# Mutations in a minibinder against a RelE/ParE family toxin

The target was a type II toxin-antitoxin system RelE/ParE family toxin from Sphaerotilaceae.

Target sequence: MRARWTREARAQLKHQVHYLAERNRQAADRLYLDAHAAADLIARHPEFGRPIDPRVREWGIGREKRYLLRYVPKALVVDIVEFWHTAQERSLPA

Starting minibinder: SEDDISFALLEAAGEAIELKAENPEKFSEDDEKAFLEALKELQEALEVENYEERRREFKKALRKILKIFESVPSDPDIKKWIKKAKKLLQ

Backbone model:
């Protein structure tokens, strides 16, 4: 199955990578590469992600699962539709 | 600049992963295995603490991917990536 990033998901990844790069460039580089590697894995195994509704599945990135991919499996392609940091919905210590 | 992984090098790696995922029929089982091994080496290179070693190991792994792409059935997007990668890897 092919993998395809939506414009929105690609922008979300770039945003998170740039934000992290101001604090830790090496971690940002790892995030960028790990996100693309996860998309490739999901294209090969679209059933691996957790279903969150009838069409959308979710996959955690990294050992600590700090980032999530949301994707929609279709007949010939998997659309990567969202990318975000799990802790951004909550206050974090400075 | 020469001491850091440039966004251009990192972007080239991401583009290679996307191209393989978009063209699965062009990569044999052996090509896929070699690609995934090189991808693991890219990820491991980014764990290296020393900037010069990190850059050197990253380029080494990306050269393995370049070699794979040079051996698969050609198309305009793969050819464009090969030209870009050769320039970045000198």
């Amino acid at each position: 199955m092919r993998a395809r990033w939506t414009r929105e998901a690609r922008a979300q990844l770039k945003h998170q990578v740039h934000y992290l790069a101001e604090r830790n460039r090496q971690a940002a580089d790892r995030l960028y590469l790990d996100a693309h590697a996860a998309a490739d894995l999901i294209a090969r195994h679209p059933e691996f992600g957790r279903p969150i509704d009838p069409r959308v599945r979710e996959w955690g990135i990294g050992r600590e699962k700090r980032y999530l991919l949301r994707y929609v499996p279709k007949a010939l392609v998997v659309d990567i539709v969202e990318f975000w940091h799990t802790a951004q919905e909550r206050s974090l210590p400075a | 600049s020469e001491d850091d992984i440039s966004f251009a090098l990192l972007e080239a790696a991401g583009e290679a992963i996307e191209l393989k995922a978009e063209n699965p029929e062009k990569f044999s089982e052996d090509d896929e295995k070699a690609f995934l091994e090189a991808l693991k080496e890219l990820q491991e290179a980014l764990e290296v603490e020393n900037y010069e070693e990190r850059r050197r190991e990253f380029k080494k792994a990306l050269r393995k991917i370049l070699k794979i792409f040079e051996s698969v059935p050609s198309d305009p997007d793969i050819k464009k990536w090969i030209k870009k990668a050769k320039k970045l890897l000198q």

All structures and binding outcomes described here are computational predictions, and none was measured in an assay.

## Design 1: p.Glu11Asp

The p.Glu11Asp mutation, in the binder's first helix, left the ranking about level with the starting design. Glu11 had only grazed the target's Tyr32, whereas the shorter aspartate formed a hydrogen bond with it, and binder Phe7 settled against target Arg25. A hydrogen bond at an exposed site may do little more than replace one with water. The starting design remained the baseline.

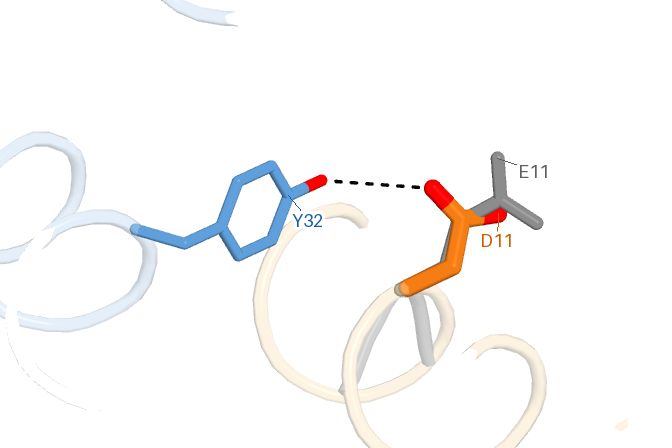
The p.Glu11Asp mutation beside target Tyr32, with the old side chain in gray, the new one in orange and target residues in blue. The close-ups each come from a single predicted structure, whose polar contacts are dashed; the text follows the consensus of the predictions, so the two can differ.

## Design 2: p.Ser6Asp

With p.Ser6Asp, predicted binding was stronger. Ser6, in the loop before the binder's first helix, had brushed target Arg25, and the aspartate made no lasting contact with the target, so the contacts did not explain the gain. Aspartate can cap the start of a helix, and its charge would complement a nearby arginine, but both explanations are conjecture. This design became the baseline.

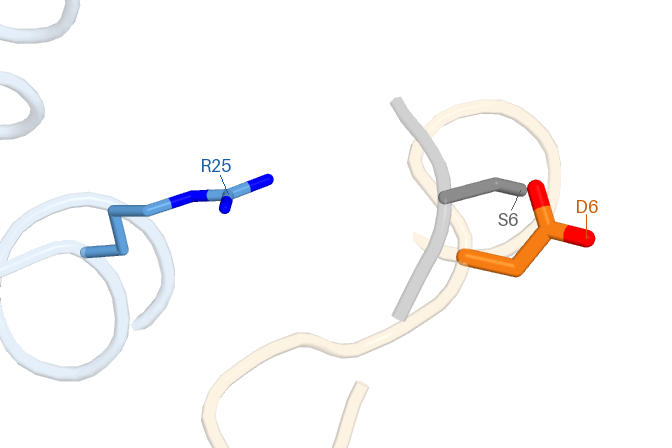
The p.Ser6Asp mutation and target Arg25.

## Design 3: p.Asp4Glu

Lengthening an acidic side chain in the same loop, p.Asp4Glu, made no appreciable difference to the ranking. Binder Asp4 had rested against target Arg25 while lying near the like charge of target Asp29. Glutamate held neither contact, so the loss of packing and the relief of repulsion may have cancelled, or both may have been minor. Asp4 was retained.

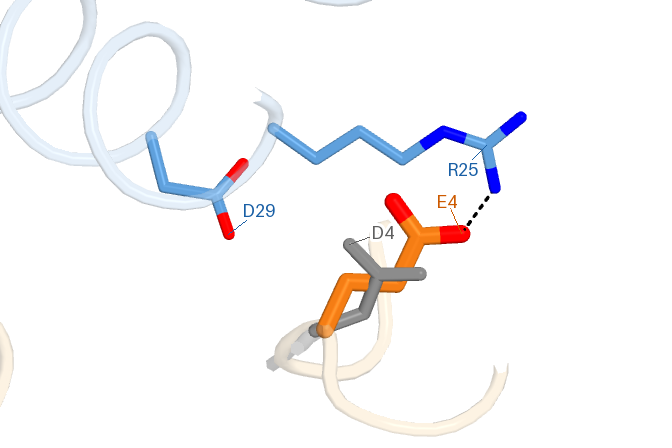
The p.Asp4Glu mutation with target Arg25 and Asp29.

## Design 4: p.Arg54Glu

The charge reversal p.Arg54Glu, in the binder's third helix, brought a large predicted loss. Arg54 had both lain against target Gln26 and hydrogen-bonded to it. With glutamate, the binder could not be placed reliably on the target. Glutamate is shorter than arginine and lacks its hydrogen-bond donors, so it probably could not reproduce that interaction. The baseline kept Arg54.

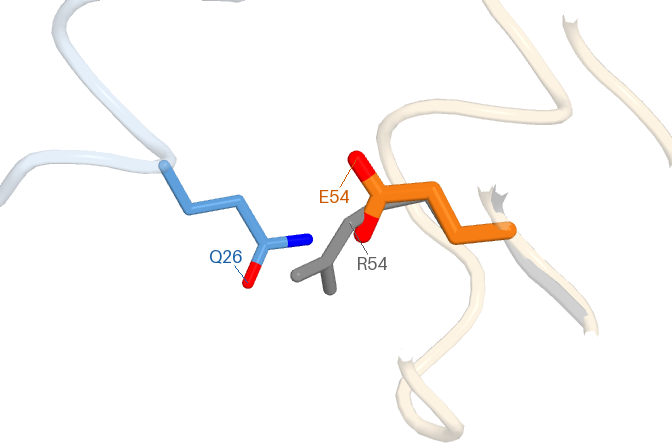
The p.Arg54Glu mutation near target Gln26, with the variant superimposed on the baseline's pose.

## Design 5: p.Ile17Val and p.Glu22Ala

The pair p.Ile17Val and p.Glu22Ala, both in the first helix, ranked better than the baseline. Valine preserved the packing that isoleucine had made on target His36. Binder Glu22 had formed a backbone hydrogen bond with target Arg2, while alanine only skimmed target Arg2 and Ala3. Elsewhere, binder Ala21 gained packing on target Asp40, and binder Leu42 lost its contact with target Leu33.

The smaller side chains may have let the helix seat itself differently, although neither mutation could be credited alone. Both were carried into the new baseline.

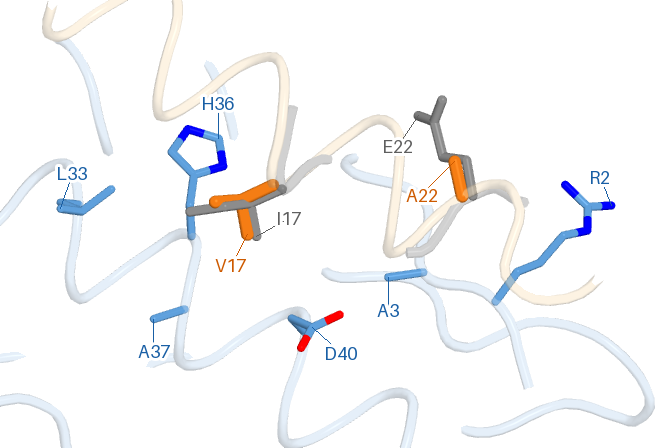
The p.Ile17Val and p.Glu22Ala mutations with target Arg2, Ala3, Leu33, His36, Ala37 and Asp40.

## Design 6: p.Gln43Ala

The design carrying p.Gln43Ala was expected to be a much weaker binder. Gln43, in the binder's second helix, had packed against target Leu33 and hydrogen-bonded to target Asp34. Glutamine suits such a boundary between greasy and charged surface because it has a short hydrocarbon stem and a polar tip. Alanine has neither the reach nor the amide, which probably explains why no dependable pose emerged. Gln43 stayed.

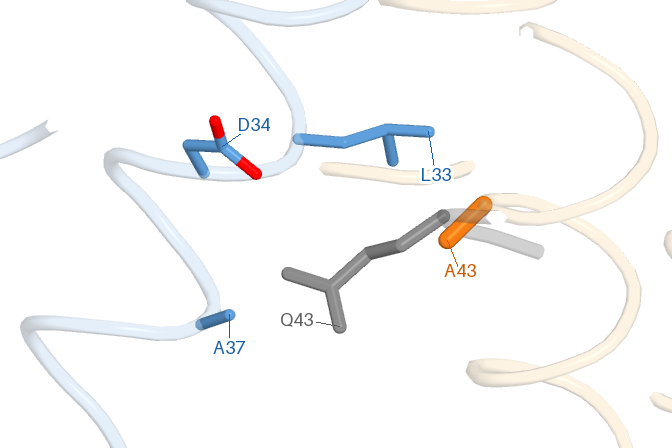
The p.Gln43Ala mutation with target Leu33, Asp34 and Ala37.

## Design 7: p.Ala22Val and p.Arg54Leu

Combining p.Ala22Val with p.Arg54Leu made predicted binding far weaker. Binder position 22 remained in glancing contact with target Arg2 and Ala3. At binder position 54, leucine scarcely reached target Gln26, giving up the packing and hydrogen bond of arginine. That change was the likelier cause, given the earlier result with glutamate, but valine is less favorable in a helix than alanine and could have contributed. Neither mutation was kept.

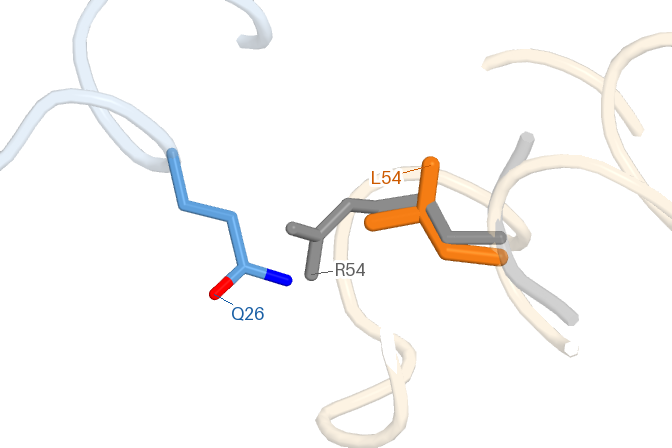
The p.Arg54Leu mutation and target Gln26.

## Design 8: p.Gly14Val

Adding a side chain to the first helix with p.Gly14Val produced neither a clear predicted gain nor a loss. Gly14 had made only marginal contact with target Tyr32, Leu33 and His36, and valine packed against all of them. Binder Glu11 gained packing and a hydrogen bond with target Tyr32, and binder Gln43 gained a backbone hydrogen bond with target Arg30. However, binder Glu18 lost its packing on target Trp5.

The site evidently had room for valine, though filling it may have traded one set of contacts for another. The baseline kept Gly14.

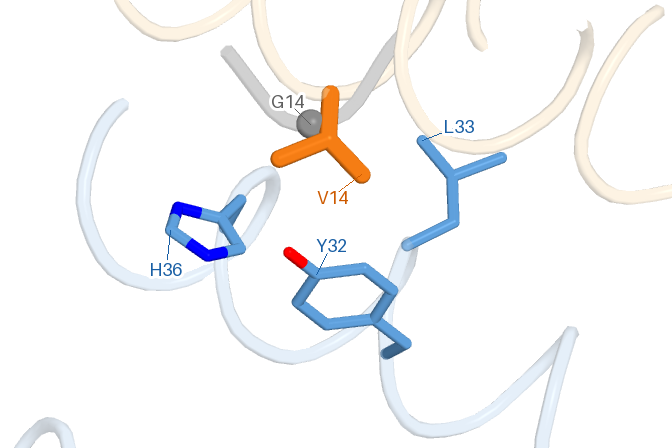
The p.Gly14Val mutation with target Tyr32, Leu33 and His36.

## Design 9: p.Gln43Tyr and p.Arg54His

The design with p.Gln43Tyr and p.Arg54His ranked far worse. It had no trustworthy pose in which to look for replacements for the contacts of binder Gln43 with target Leu33 and Asp34, or of binder Arg54 with target Gln26. Both new residues can form hydrogen bonds, but their rigid rings may have put the polar atoms in unsuitable places. Either mutation could have been responsible, and both were discarded.

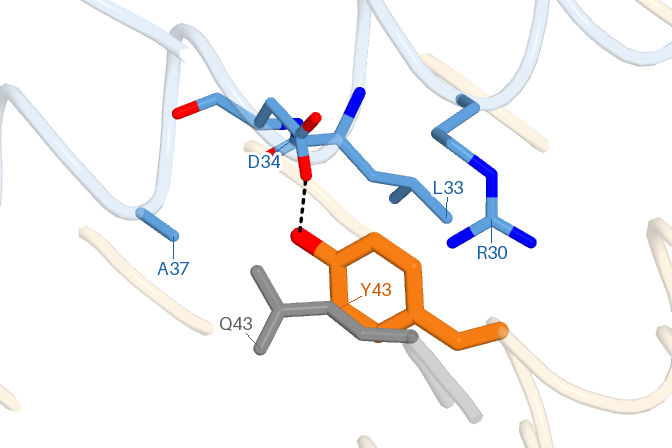
The p.Gln43Tyr mutation with target Arg30, Leu33, Asp34 and Ala37.

## Design 10: p.Glu47Gln

Predicted binding was essentially unchanged by p.Glu47Gln. Glu47, at the end of the binder's second helix, had formed a salt bridge with target Arg30, and the neutral glutamine only brushed target Gln26 and Arg30. The ion pair therefore seemed to contribute little, as is common where water screens the charges. Glu47 remained in the baseline.

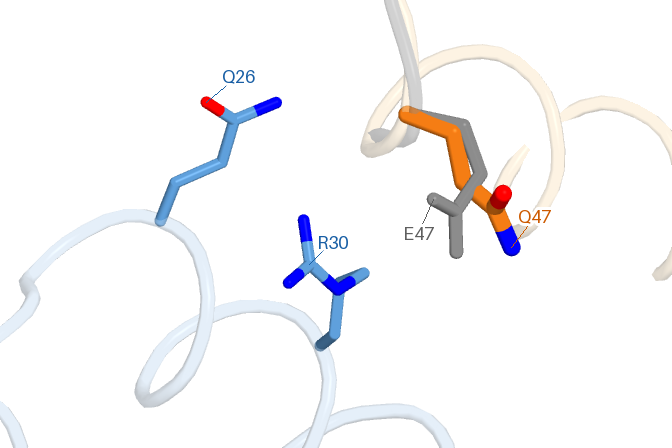
The p.Glu47Gln mutation with target Gln26 and Arg30.

## Design 11: p.Glu11Asp and p.Gly14Lys

Together, p.Glu11Asp and p.Gly14Lys gave a large predicted loss. Binder Glu11 had lain just within reach of target Tyr32, and binder Gly14 of target Tyr32, Leu33 and His36; the variant's position on the target was uncertain. Since Asp11 alone had been neutral in the starting design, suspicion fell on the lysine. A site that accepted compact, nonpolar valine may have been unable to house a long, charged chain. The baseline was unchanged.

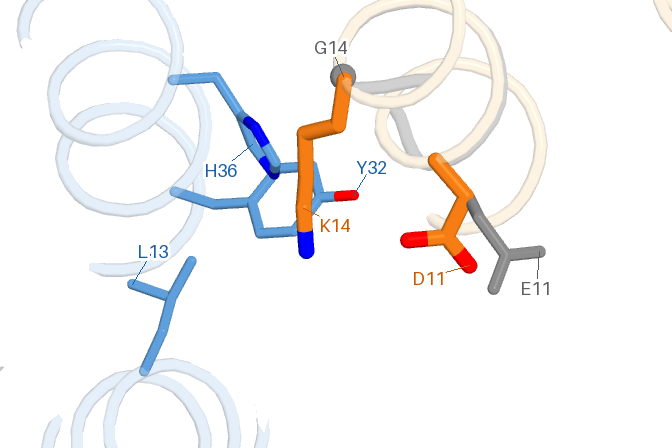
The p.Gly14Lys and p.Glu11Asp mutations with target Leu13, Tyr32 and His36, the variant being superimposed on the baseline's pose.

## Design 12: p.Ala21Leu and p.Leu46Asp

Predicted binding was much weaker with p.Ala21Leu and p.Leu46Asp. Ala21, in the binder's first helix, had packed on target Asp40 and shared a backbone-to-backbone hydrogen bond with target Ala3. Leu46, in the second helix, had packed on target Asp29, Arg30 and Leu33 and made a backbone hydrogen bond with target Gln26.

No reliable complex was obtained. Leucine may have crowded the close approach at position 21, while aspartate at 46 would have removed nonpolar surface and put a negative charge near target Asp29. The effects could not be separated, and neither mutation was adopted.

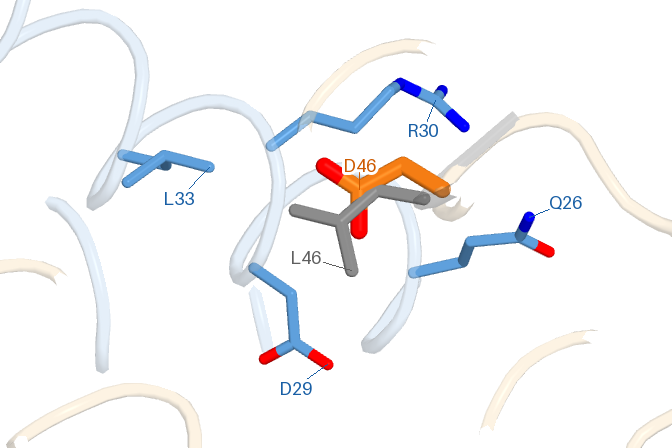
The p.Leu46Asp mutation with target Gln26, Asp29, Arg30 and Leu33, the variant being superimposed on the baseline's pose.

## Design 13: p.Glu15Met

The p.Glu15Met design ranked about the same as the baseline. Glu15, in the binder's first helix, had hardly met target Tyr32, and methionine found no steady partner on the target. The position appeared too peripheral for added hydrophobicity to matter, and Glu15 stayed.

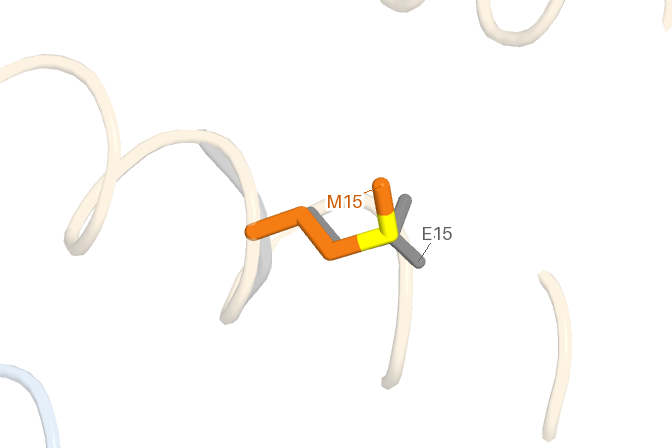
The p.Glu15Met mutation, with no target residue near enough to be drawn.

## Design 14: p.Asp4Lys

Reversing a charge in the binder's opening loop with p.Asp4Lys had no evident effect on predicted binding. In this baseline Asp4 made no persistent contact with the target, and neither did lysine. Along with the earlier glutamate result, this suggested that position 4 was largely indifferent to charge. The mutation was not carried forward.

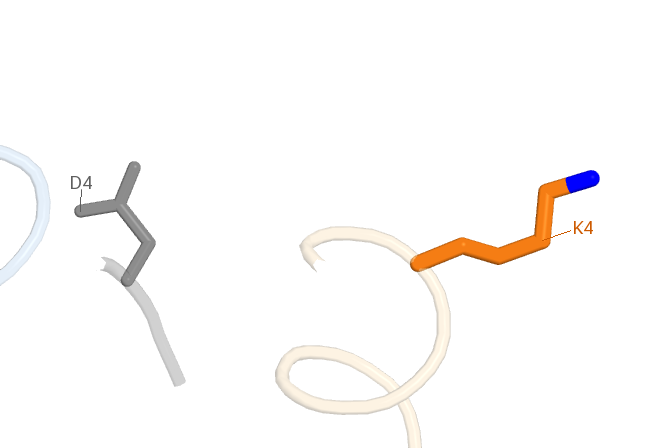
The p.Asp4Lys mutation, with the old binder superimposed on the new pose and no target residue near enough to be drawn.

## Design 15: p.Glu11Ile and p.Val17Ala

A design bearing p.Glu11Ile and p.Val17Ala ranked far worse, and its pose could not be assigned with confidence. Binder Glu11 had only a faint contact with target Tyr32, whereas binder Val17 had packed on target His36. Isoleucine and valine had both supplied that packing, and alanine may have been too small to do so. Ile11 was never tested alone, however, and might also have been harmful. The baseline kept Glu11 and Val17.

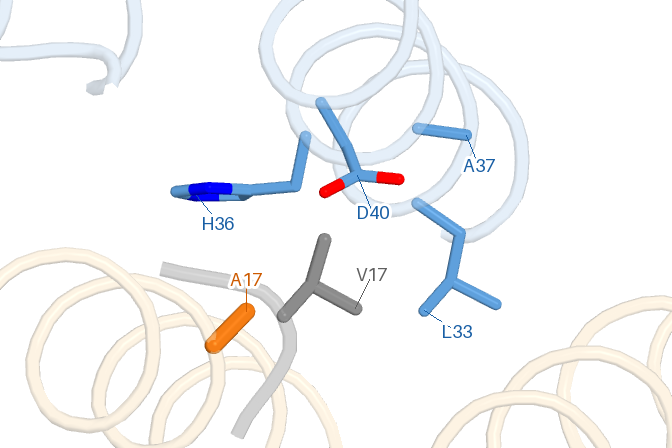
The p.Val17Ala mutation with target Leu33, His36, Ala37 and Asp40.

## Design 16: p.Phe58Asn

A large predicted loss followed p.Phe58Asn, in the binder's third helix. Phe58 had made only slight contact with target Leu33, too little to account for the absence of a credible pose with asparagine. The aromatic ring may instead have belonged to the binder's hydrophobic core, supporting the helices that faced the target. Phe58 was retained.

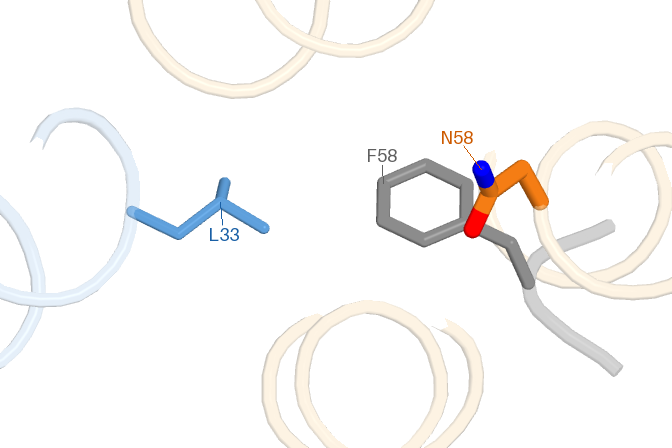
The p.Phe58Asn mutation and target Leu33.

## Design 17: p.Glu47Asp

With p.Glu47Asp, the ranking held roughly steady. The shorter acid preserved the salt bridge between binder position 47 and target Arg30. As glutamine had also been tolerated, neither length nor charge seemed critical here. The baseline kept Glu47.

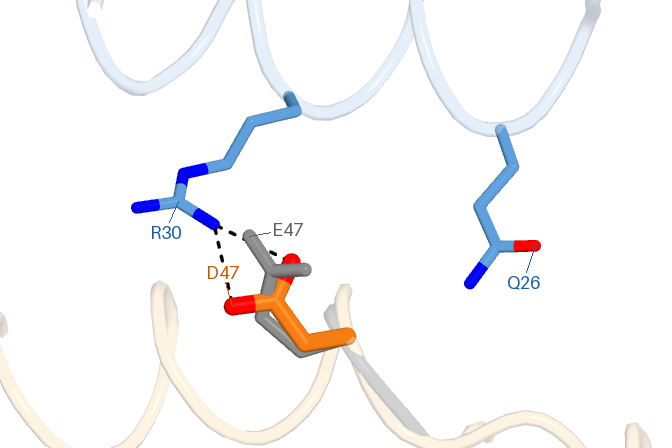
The p.Glu47Asp mutation with target Gln26 and Arg30.

## Design 18: p.Leu10Ile

The p.Leu10Ile design was expected to be a stronger binder. Leucine and isoleucine at this position in the first helix both packed on target Asp29 and Tyr32, so no new partner explained the gain. Moving the branch nearer the backbone may have improved the fit against that surface. The mutation was kept.

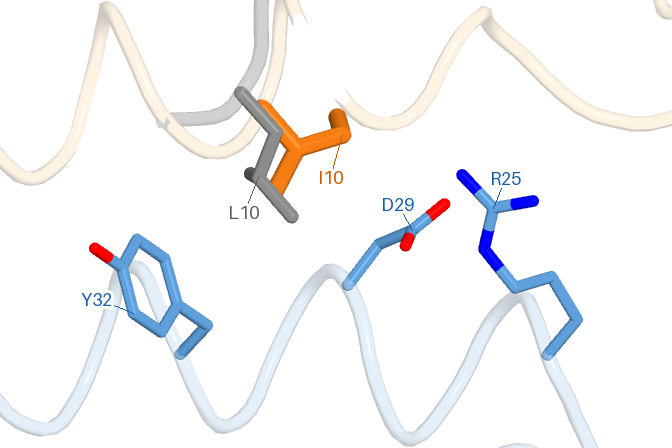
The p.Leu10Ile mutation with target Arg25, Asp29 and Tyr32.

## The resulting complex

Design 18 was the best overall. It combined p.Ser6Asp, p.Leu10Ile, p.Ile17Val and p.Glu22Ala, ranked far better than the starting design, and had a confidently predicted interface.

Final sequence: SEDDIDFALIEAAGEAVELKAANPEKFSEDDEKAFLEALKELQEALEVENYEERRREFKKALRKILKIFESVPSDPDIKKWIKKAKKLLQ

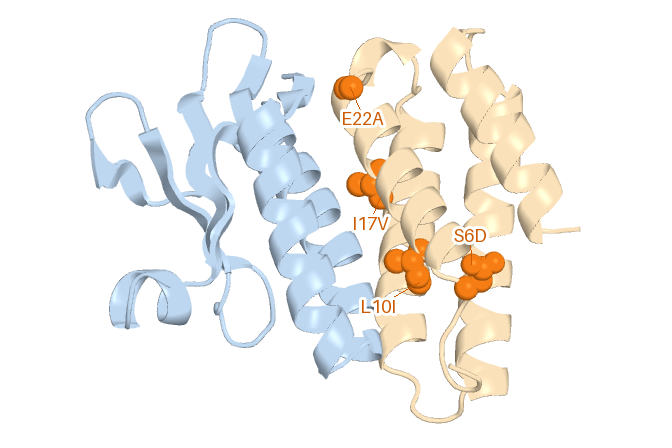
The whole final complex, with the target in pale blue, the binder in pale orange and side chains that differ from the start as orange spheres.

## What this target wants from a binder

The predictions favored close nonpolar packing along the target helix that runs from Arg25 to Arg44. On the binder, branched aliphatic residues suited position 10, against target Asp29 and Tyr32, and position 17, against target His36, with isoleucine and valine respectively in the best design. Binder Leu39 and Leu46 covered target Leu33, and binder Ala21 lay close to the target strand at Ala3. Asp6 was also favored, despite having no steady target contact.

The clearest polar requirements were binder Gln43, spanning target Leu33 and Asp34, and binder Arg54, against target Gln26. Every design that replaced either ranked far worse, as did the one that replaced binder Phe58. Salt bridges from binder Glu18, Lys20 and Glu32 to target Arg10, Asp40 and Arg44, respectively, were present in both the starting and final complexes but were never tested.

Binder positions 4, 15 and 47 tolerated the substitutions tried, and position 14 accepted glycine or valine. The predictions argued against shortening Gln43, reversing the charge at 54 or putting a small polar residue at 58. Less firmly, because these mutations came in pairs, they also discouraged lysine at 14, alanine at 17, bulk at 21 and an acid at 46.